# Fitting a Helical Minibinder to a KstR2 Domain Protein

A tyrosine on one of the target's helices offers a binder both a ring to pack against and a hydroxyl for hydrogen bonding. The target is the HTH-type transcriptional repressor KstR2 C-terminal domain-containing protein of a Chloroflexota bacterium, and the binder is a three-helix protein of 89 residues. All structures and binding outcomes here are computed, not measured.

Target sequence: MKMTFEVQRLALESQLRIQLRRHSYQDMLCKLIEEAIREGVFRPVNPLLATRTILALLTPAVYTTRPTGTPEQMMAEALDIFYHGVIIP

Starting binder: MEDIERIFVEFARRFERLAGPERSNPRDSRYRRKILLVLIVMFVLERPARYFYEEIKEDKDDEHAEDIIDLLLDKLETMDRIVRKAMKA

A model of the two together, with the target as the first chain:
């Protein structure tokens, strides 16, 4: 038997709340990168593209069924790759 | 669920130690730590939400589905509080 219409609505509304909260955090990340560029900590890159890039790098490290190390090792290596691309040498 | 949160907390501590020496001016370190925190919260929110919505699809019990939705929303507010506190630091 399928869930009632009211429960299906609550599930969709909660998904929307979570999605909106994630978008808010993406905006925070983009603003942090913008500020780091302005202060000369990061080299000039498109902040939205950089945000999307780091998120794409970390998704496999967290959710892979074929790990290359512990979750900590995989995230540390992915973050290191990202930072070598953005920090001023 | 708590296992993945524990892993991210331990990773944040270790990442701060790993990120420090070569580029350890205070501004660089601050941006790296804030970026890491936002990323951890985004991934902690994403994984439990996906898992619980898959459970809802398989379970046709309205009361159980409502309990799962309430748990997800409680986790969302808890993580938001953690992010807001850390951004003020």
């Amino acid at each position: 038997m399928k869930m009632t219409f009211e429960v299906q609505r609550l599930a969709l509304e909660s998904q929307l709340r979570i999605q909106l909260r994630r978008h808010s955090y993406q905006d925070m990340l983009c603003k942090l990168i913008e500020e780091a560029i302005r202060e000369g900590v990061f080299r000039p890159v498109n902040p939205l593209l950089a945000t999307r890039t780091i998120l794409a790098l970390l998704t496999p490290a967290v959710y892979t069924t074929r790990p290359t190390g512990t979750p900590e090792q995989m995230m540390a290596e992915a973050l290191d790759i990202f930072y070598h691309g953005v920090i001023i040498p | 669920m708590e296992d993945i949160e524990r892993i991210f907390v331990e990773f944040a501590r270790r990442f701060e130690r790993l990120a420090g020496p070569e580029r350890s001016n205070p501004r660089d370190s601050r941006y790296r730590r804030k970026i890491l925190l936002v990323l951890i919260v985004m991934f902690v929110l994403e994984r439990p939400a996906r898992y619980f919505y898959e459970e809802i699809k398989e379970d046709k019990d309205d009361e159980h589905a409502e309990d799962i939705i309430d748990l997800l929303l409680d986790k969302l507010e808890t993580m938001d509080r953690i992010v807001r506190k850390a951004m003020k630091a």

That tyrosine, Tyr25, meets Val38, Val41, Met42 and Leu45 of the binder's second helix and Asp80 of its third. Each mutant is made from, and compared with, the current lead, which at first is the starting binder.

## I4P, I35V and L76I

If I4P, I35V and L76I are made, binding is predicted to be poorer. No reliable pose emerges. Valine may underfill the space Ile35 occupies against target Leu29, Leu32 and Phe42, but the proline in helix 1 or altered branching beside target Ile18 could also matter.

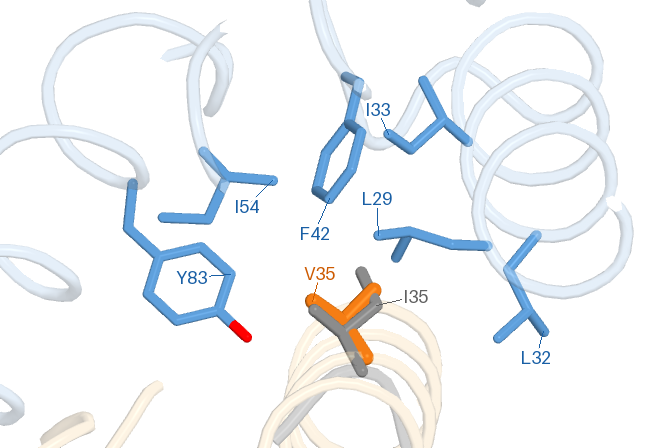
I35V, with the old side chain gray, the new one orange, and target residues including Leu29, Leu32 and Phe42 blue. These views use one predicted model apiece and draw its polar contacts as dashes; the text goes by what most predictions agree on, which may be fewer bonds.

## R23N, L45F and V83A

Grafting R23N, L45F and V83A onto the current lead loosens its predicted grip. In the binder, Phe45 fails to keep leucine's contact with target Tyr25, Ala83 no longer reaches target Met28, and loop position 23 loses a marginal contact. Binder Met87 picks up target Met28, apparently without compensating.

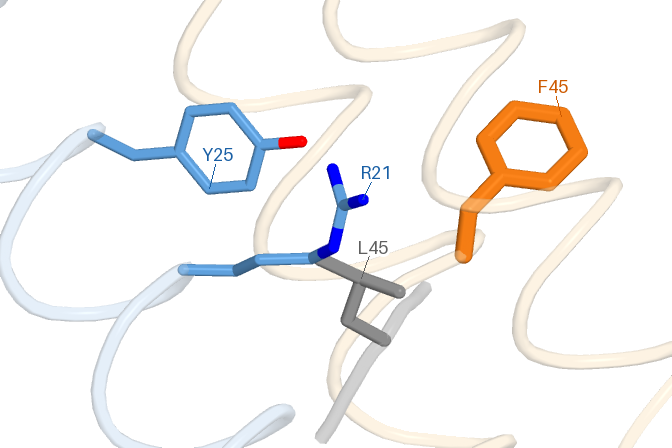
L45F beside target Arg21 and Tyr25.

## R23Y, R32P and E77I

Once R23Y, R32P and E77I are in place, the binder is expected to bind more loosely. Its placement is uncertain. Proline probably disturbs helix 2 where Arg32 meets target Tyr83, and isoleucine cannot reproduce the salt bridges from Glu77 to target Arg17 and Arg21.

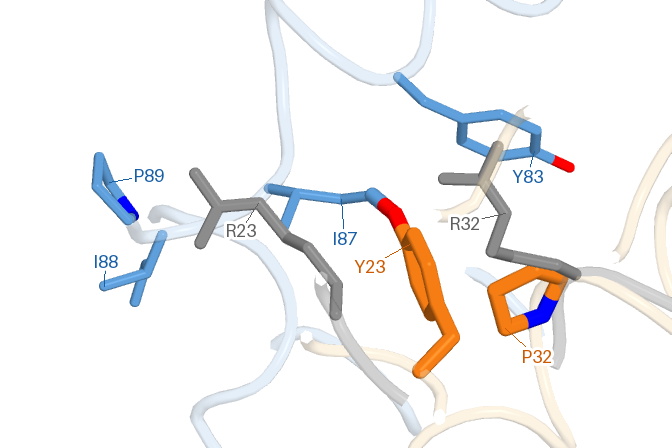
R32P and R23Y near target Tyr83 and Ile87.

## R23L, R32H and L45D

Set against the current lead, the R23L, R32H and L45D mutant is predicted to be worse. Its contacts cannot be assigned with confidence. One plausible cost is a carboxylate, which prefers water, where Leu45 covers the ring of target Tyr25.

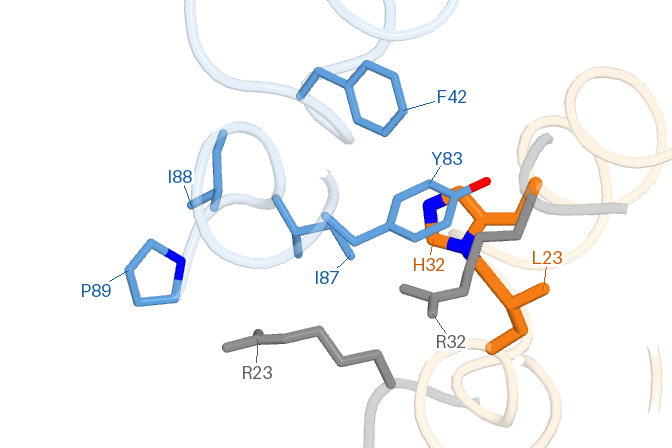
R32H and R23L near target Phe42, Tyr83 and Ile87.

## F15I, R32I and L45V

If the binder undergoes F15I, R32I and L45V, the complex is expected to form less readily. Both isoleucines still touch target Tyr83, but position 15 loses target Leu79, and Val45 trades target Tyr25 for Ile18. The smaller side chains may cover this hydrophobic surface less completely.

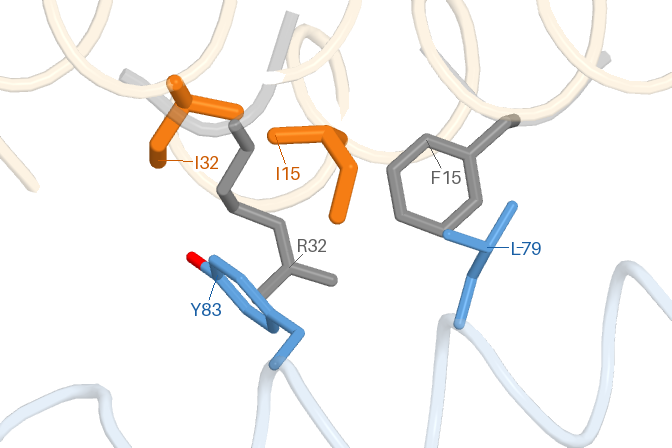
R32I and F15I with target Leu79 and Tyr83.

## L39I, D59M and I69L

With L39I, D59M and I69L, modelled binding is poorer. There is no dependable pose to explain why. In the current lead, Leu39 rests against target Leu29, Ile54 and Leu58, and Ile69 against target Leu10 and Ala11. Moving a methyl branch could spoil either fit.

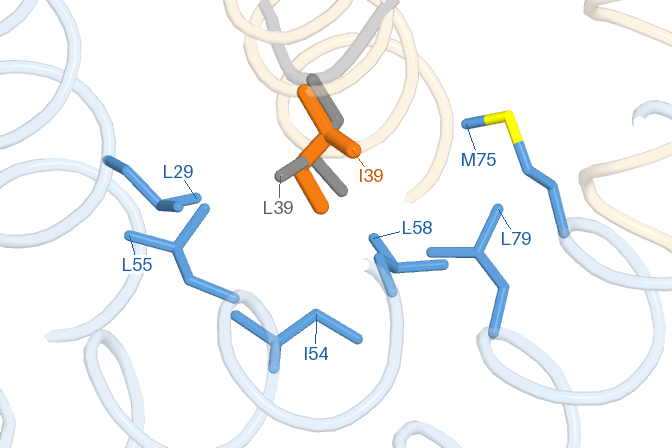
L39I among target Leu29, Ile54, Leu55 and Leu58.

## E10R, R27K and E66K

Adding E10R, R27K and E66K to the current lead improves its predicted grip. On helix 1, Arg10 forms a salt bridge with target Glu72, which the old glutamate only grazes, and Leu18 gains contact with target Ala76. Lys27 keeps the bridge to target Glu39, and Lys66 the packing against target Val7. Turning repulsion into attraction is a likely explanation, though no change is tested alone. This mutant becomes the current lead.

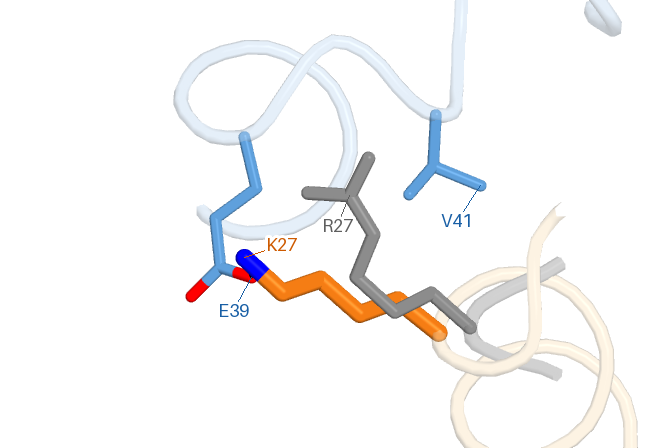
R27K beside target Glu39 and Val41.

## R14S, I35Y and M42Q

Once R14S, I35Y and M42Q are introduced, the binder is predicted to bind far more loosely. It finds no convincing position. Tyrosine may be too large for the hydrophobic niche around Ile35, while glutamine puts a polar amide where Met42 meets target Tyr25, Gln26 and Leu55.

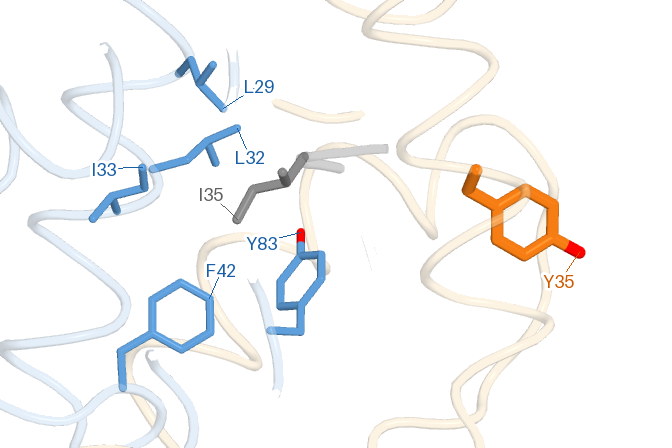
I35Y, laid onto the earlier design's pose, with target Leu29, Leu32 and Phe42.

## E22D, D28W and K34R

Compared with the current lead, E22D, D28W and K34R give about the same predicted binding. Trp28 extends beyond aspartate's partner, target Val41, to target Phe42, Tyr83 and Ile87, and Arg34 stays on target Leu32. Salt bridges to target Glu39 and Arg17 disappear, perhaps cancelling the added packing. The changes are not kept.

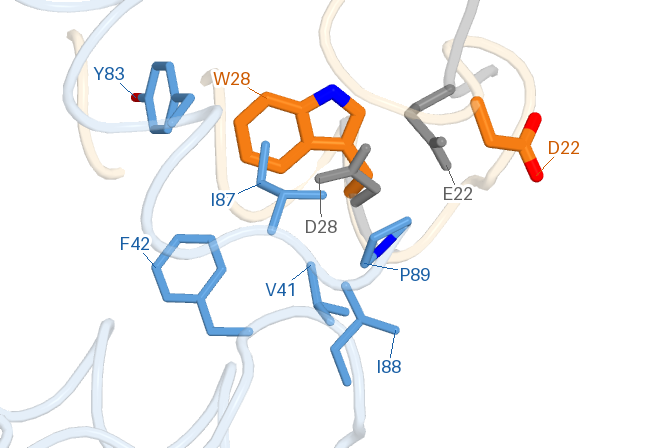
D28W and E22D with target Val41, Phe42, Tyr83 and Ile87.

## R10H, I69L and V83H

If the binder takes on R10H, I69L and V83H, its complex is predicted to form less readily. Histidine, shorter than arginine and mostly neutral, loses position 10's salt bridge to target Glu72. The other changed positions keep their partners, but binder Leu39 and Tyr53 shed contacts, so the cost may be distributed.

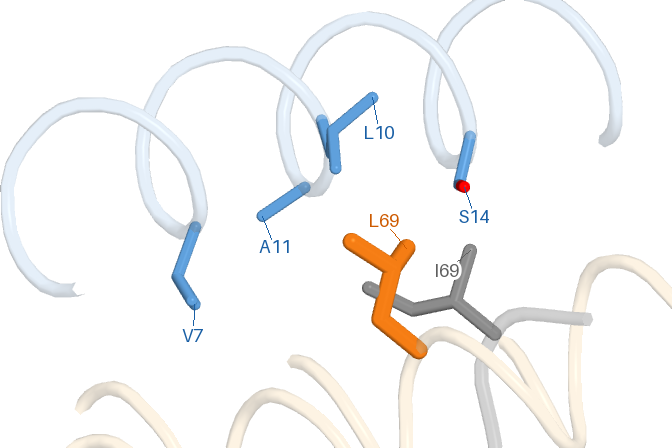
I69L with target Val7, Leu10, Ala11 and Ser14.

## F15L, I35V and D62P

If F15L, I35V and D62P are made, binding is expected to be much poorer. The resulting pose is unreliable. Proline cannot supply the side-chain hydrogen bonds from Asp62 to target Thr4, and the other changes shrink side chains that cover target Leu79 and Phe42.

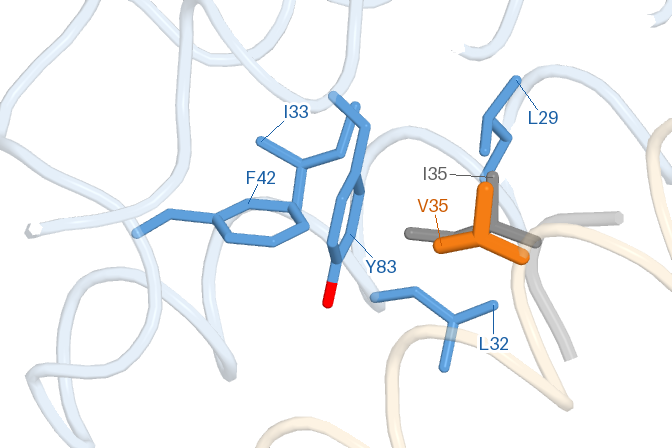
I35V facing target Leu29, Leu32 and Phe42.

## N25S, K34N and R47S

Grafting N25S, K34N and R47S onto the current lead greatly loosens its modelled grip. Asn34 still meets target Leu32, and the other positions have only glancing contacts to begin with. Elsewhere, binder Glu46 leaves target Tyr63 and binder Val83 leaves target Met28, but new contacts also appear. These shifts do not explain so large a loss.

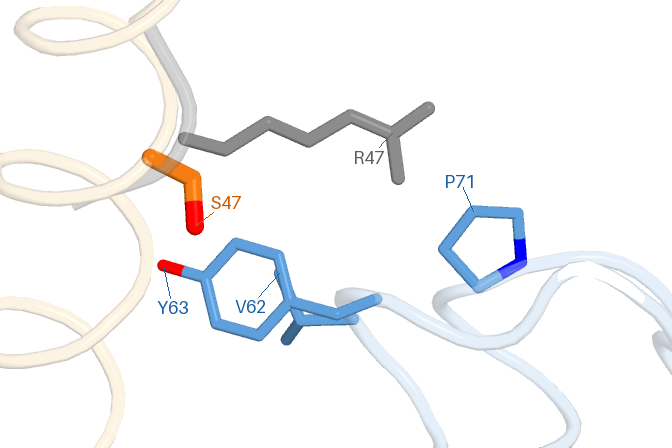
R47S near target Val62, Tyr63 and Pro71.

## R14K, L36Y and I56M

Once it carries R14K, L36Y and I56M, the binder is computed to hold the target more loosely. Position 14 moves from target Ala76 to Glu72, and Tyr36 settles against target Leu79. Met56, however, only brushes target Met3, where isoleucine packs, and binder Lys27 loses its salt bridge. The losses may outweigh the gain.

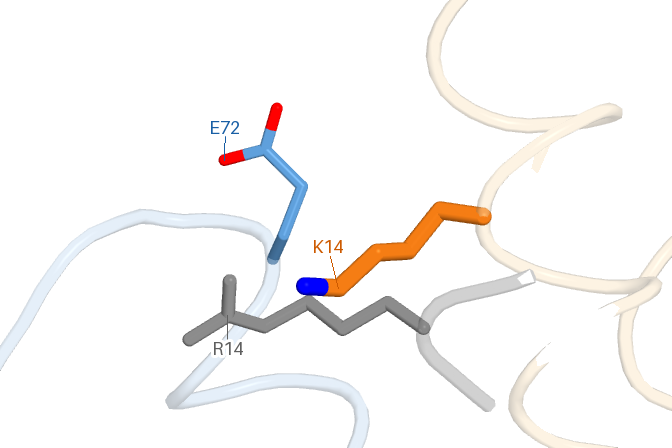
R14K beside target Glu72, with the old binder laid onto the new pose.

## L18F, I35V and D80S

Relative to the current lead, the L18F, I35V and D80S mutant is predicted to bind less well. Phe18 loses target Ala76, and Val35 falls short of target Phe42. Ser80 hydrogen-bonds to target Arg21 and Tyr25 but lacks the charge for aspartate's salt bridge. Any of these could contribute.

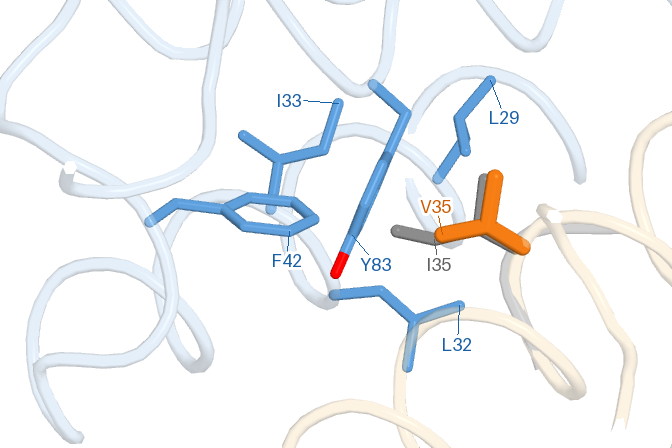
I35V with target Leu29, Leu32, Ile33 and Phe42.

## K27N, I69Y and L76Q

If the binder undergoes K27N, I69Y and L76Q, the complex is expected to assemble less readily. Asn27 reduces the salt bridge with target Glu39 to a hydrogen bond, and Gln76 merely skims target Arg17, Ile18 and Arg21, which leucine covers. Tyr69 gains hydrogen bonds to target Glu13 and Arg17 but leaves target Ala11. Polar contacts seem a poor exchange for packing here.

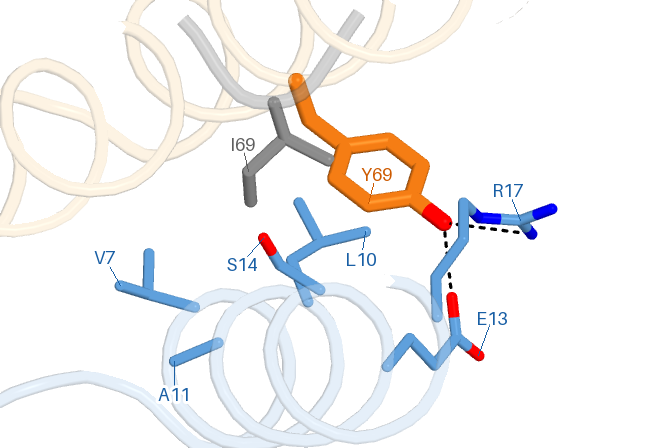
I69Y with target Leu10, Glu13, Ser14 and Arg17.

## L18Y, Y53E and V83Y

With L18Y, Y53E and V83Y, predicted binding is poorer. Binder Tyr53 engages target Ala11, Ser14 and Gln15, whereas glutamate hardly reaches the last of these. The tyrosine at position 18 shifts from target Ala76 to target Asp80, and position 83 keeps its partners. Losing the ring at 53 is a plausible cost.

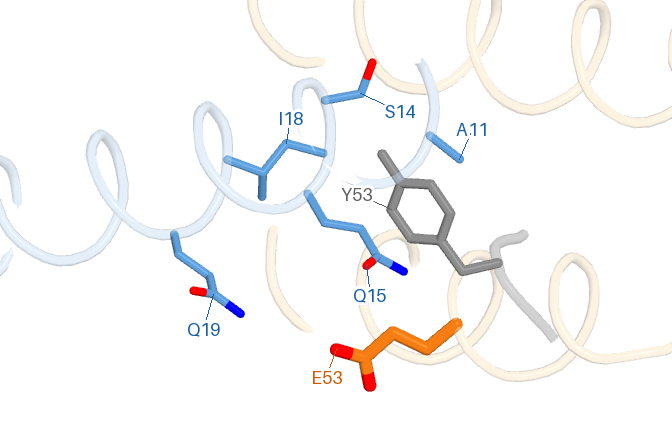
Y53E facing target Ala11, Ser14 and Gln15.

## Y31H, R50N and Y53F

Building Y31H, R50N and Y53F into the current lead weakens its computed grip. His31 keeps the hydrogen bond to target Glu39 but no longer reaches target Leu32, and Asn50 loses target Tyr63. Phe53 gives up its hydrogen bonds while packing more widely. Reduced reach along helix 2 may be responsible.

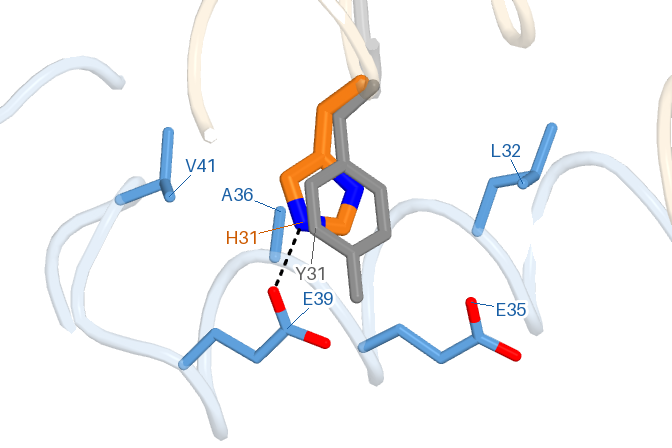
Y31H with target Leu32, Glu35, Ala36, Glu39 and Val41.

## R32D, K34F and I35W

Against the current lead, the R32D, K34F and I35W mutant is predicted to be far worse. No trustworthy arrangement is found. Tryptophan probably crowds the space between target Leu29, Leu32 and Phe42, and aspartate lacks the long chain that Arg32 lays against target Tyr83.

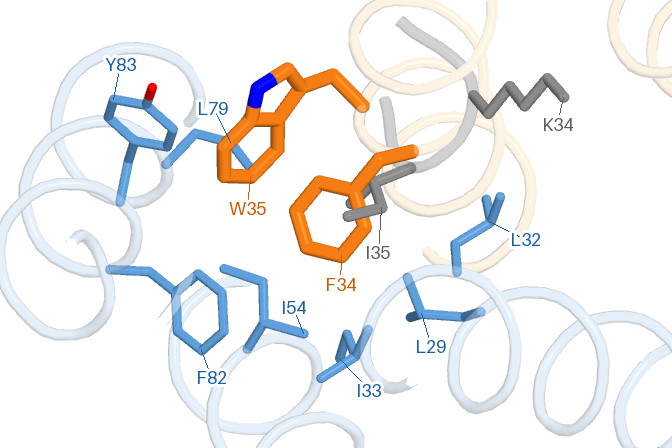
I35W and K34F with target Leu29, Leu32, Ile54 and Tyr83.

## M42F, R50Y and L73M

If the binder undergoes M42F, R50Y and L73M, the complex is predicted to form far more readily. The new phenylalanine keeps target Leu55 and exchanges target Tyr25 and Gln26 for Arg22, which it engages through packing and a backbone hydrogen bond. Met73 keeps target Ser14 and moves from target Arg17 to Ile18. Tyr50 leaves target Tyr63 and makes only light contacts.

Nearby, binder Phe43 gains target Leu55 and binder Ala49 gains target Gln19, although binder Tyr53 loses its hydrogen bonds to target Ser14 and the Gln15 backbone. The changes may together seat helix 2 better, but their shares cannot be separated. This mutant becomes the current lead.

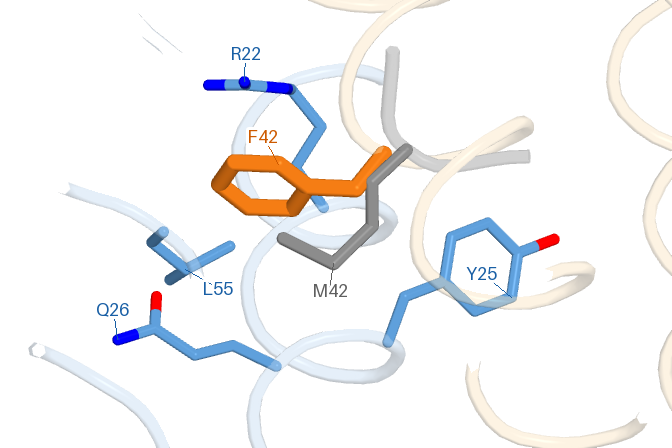
M42F with target Arg22, Tyr25, Gln26 and Leu55.

## The resulting design

The best design overall combines E10R, R27K and E66K with M42F, R50Y and L73M. It is predicted to bind far better than the starting binder, and its interface is modelled with confidence.

Final binder: MEDIERIFVRFARRFERLAGPERSNPKDSRYRRKILLVLIVFFVLERPAYYFYEEIKEDKDDEHAKDIIDLLMDKLETMDRIVRKAMKA

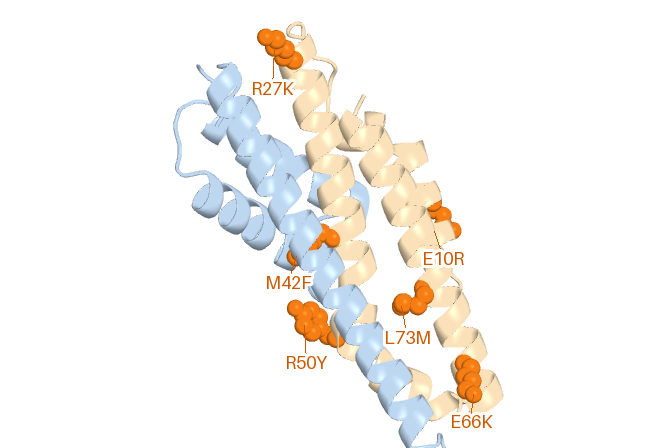
The whole final complex, with the target pale blue, the binder pale orange and side chains that differ from the start as orange spheres.

## What this target wants

The predictions favor a closely fitted hydrophobic face on helix 2. Binder Ile35 and Leu39 cover the patch formed by target Leu29, Leu32, Phe42, Ile54 and Leu58. Phenylalanines at binder positions 42 and 43 meet target Leu55, while binder Val38, Val41 and Leu45 surround target Tyr25. Tyrosines at 31 and 53 flank this face, combining packing with hydrogen bonds. On helix 3, nonpolar Ile69, Met73 and Leu76 follow the target from Leu10 to Arg21.

Around that core, the predictions favor complementary charge. Binder Glu46, Glu77 and Asp80 face target Arg21 and Arg22, binder Lys27 faces target Glu39, and binder Asp62 hydrogen-bonds to target Thr4. Target Glu72 pairs with a helix 1 arginine, which in the final model is Arg14 rather than Arg10.

Because the changes come in groups, the warnings are inferences. Position 35 gives the most consistent one: every mutant with valine, tyrosine or tryptophan there is predicted to bind less well. The predictions also disfavor prolines in the helices, polar replacements at 42, 45 or 76, and neutral residues in place of those that form salt bridges.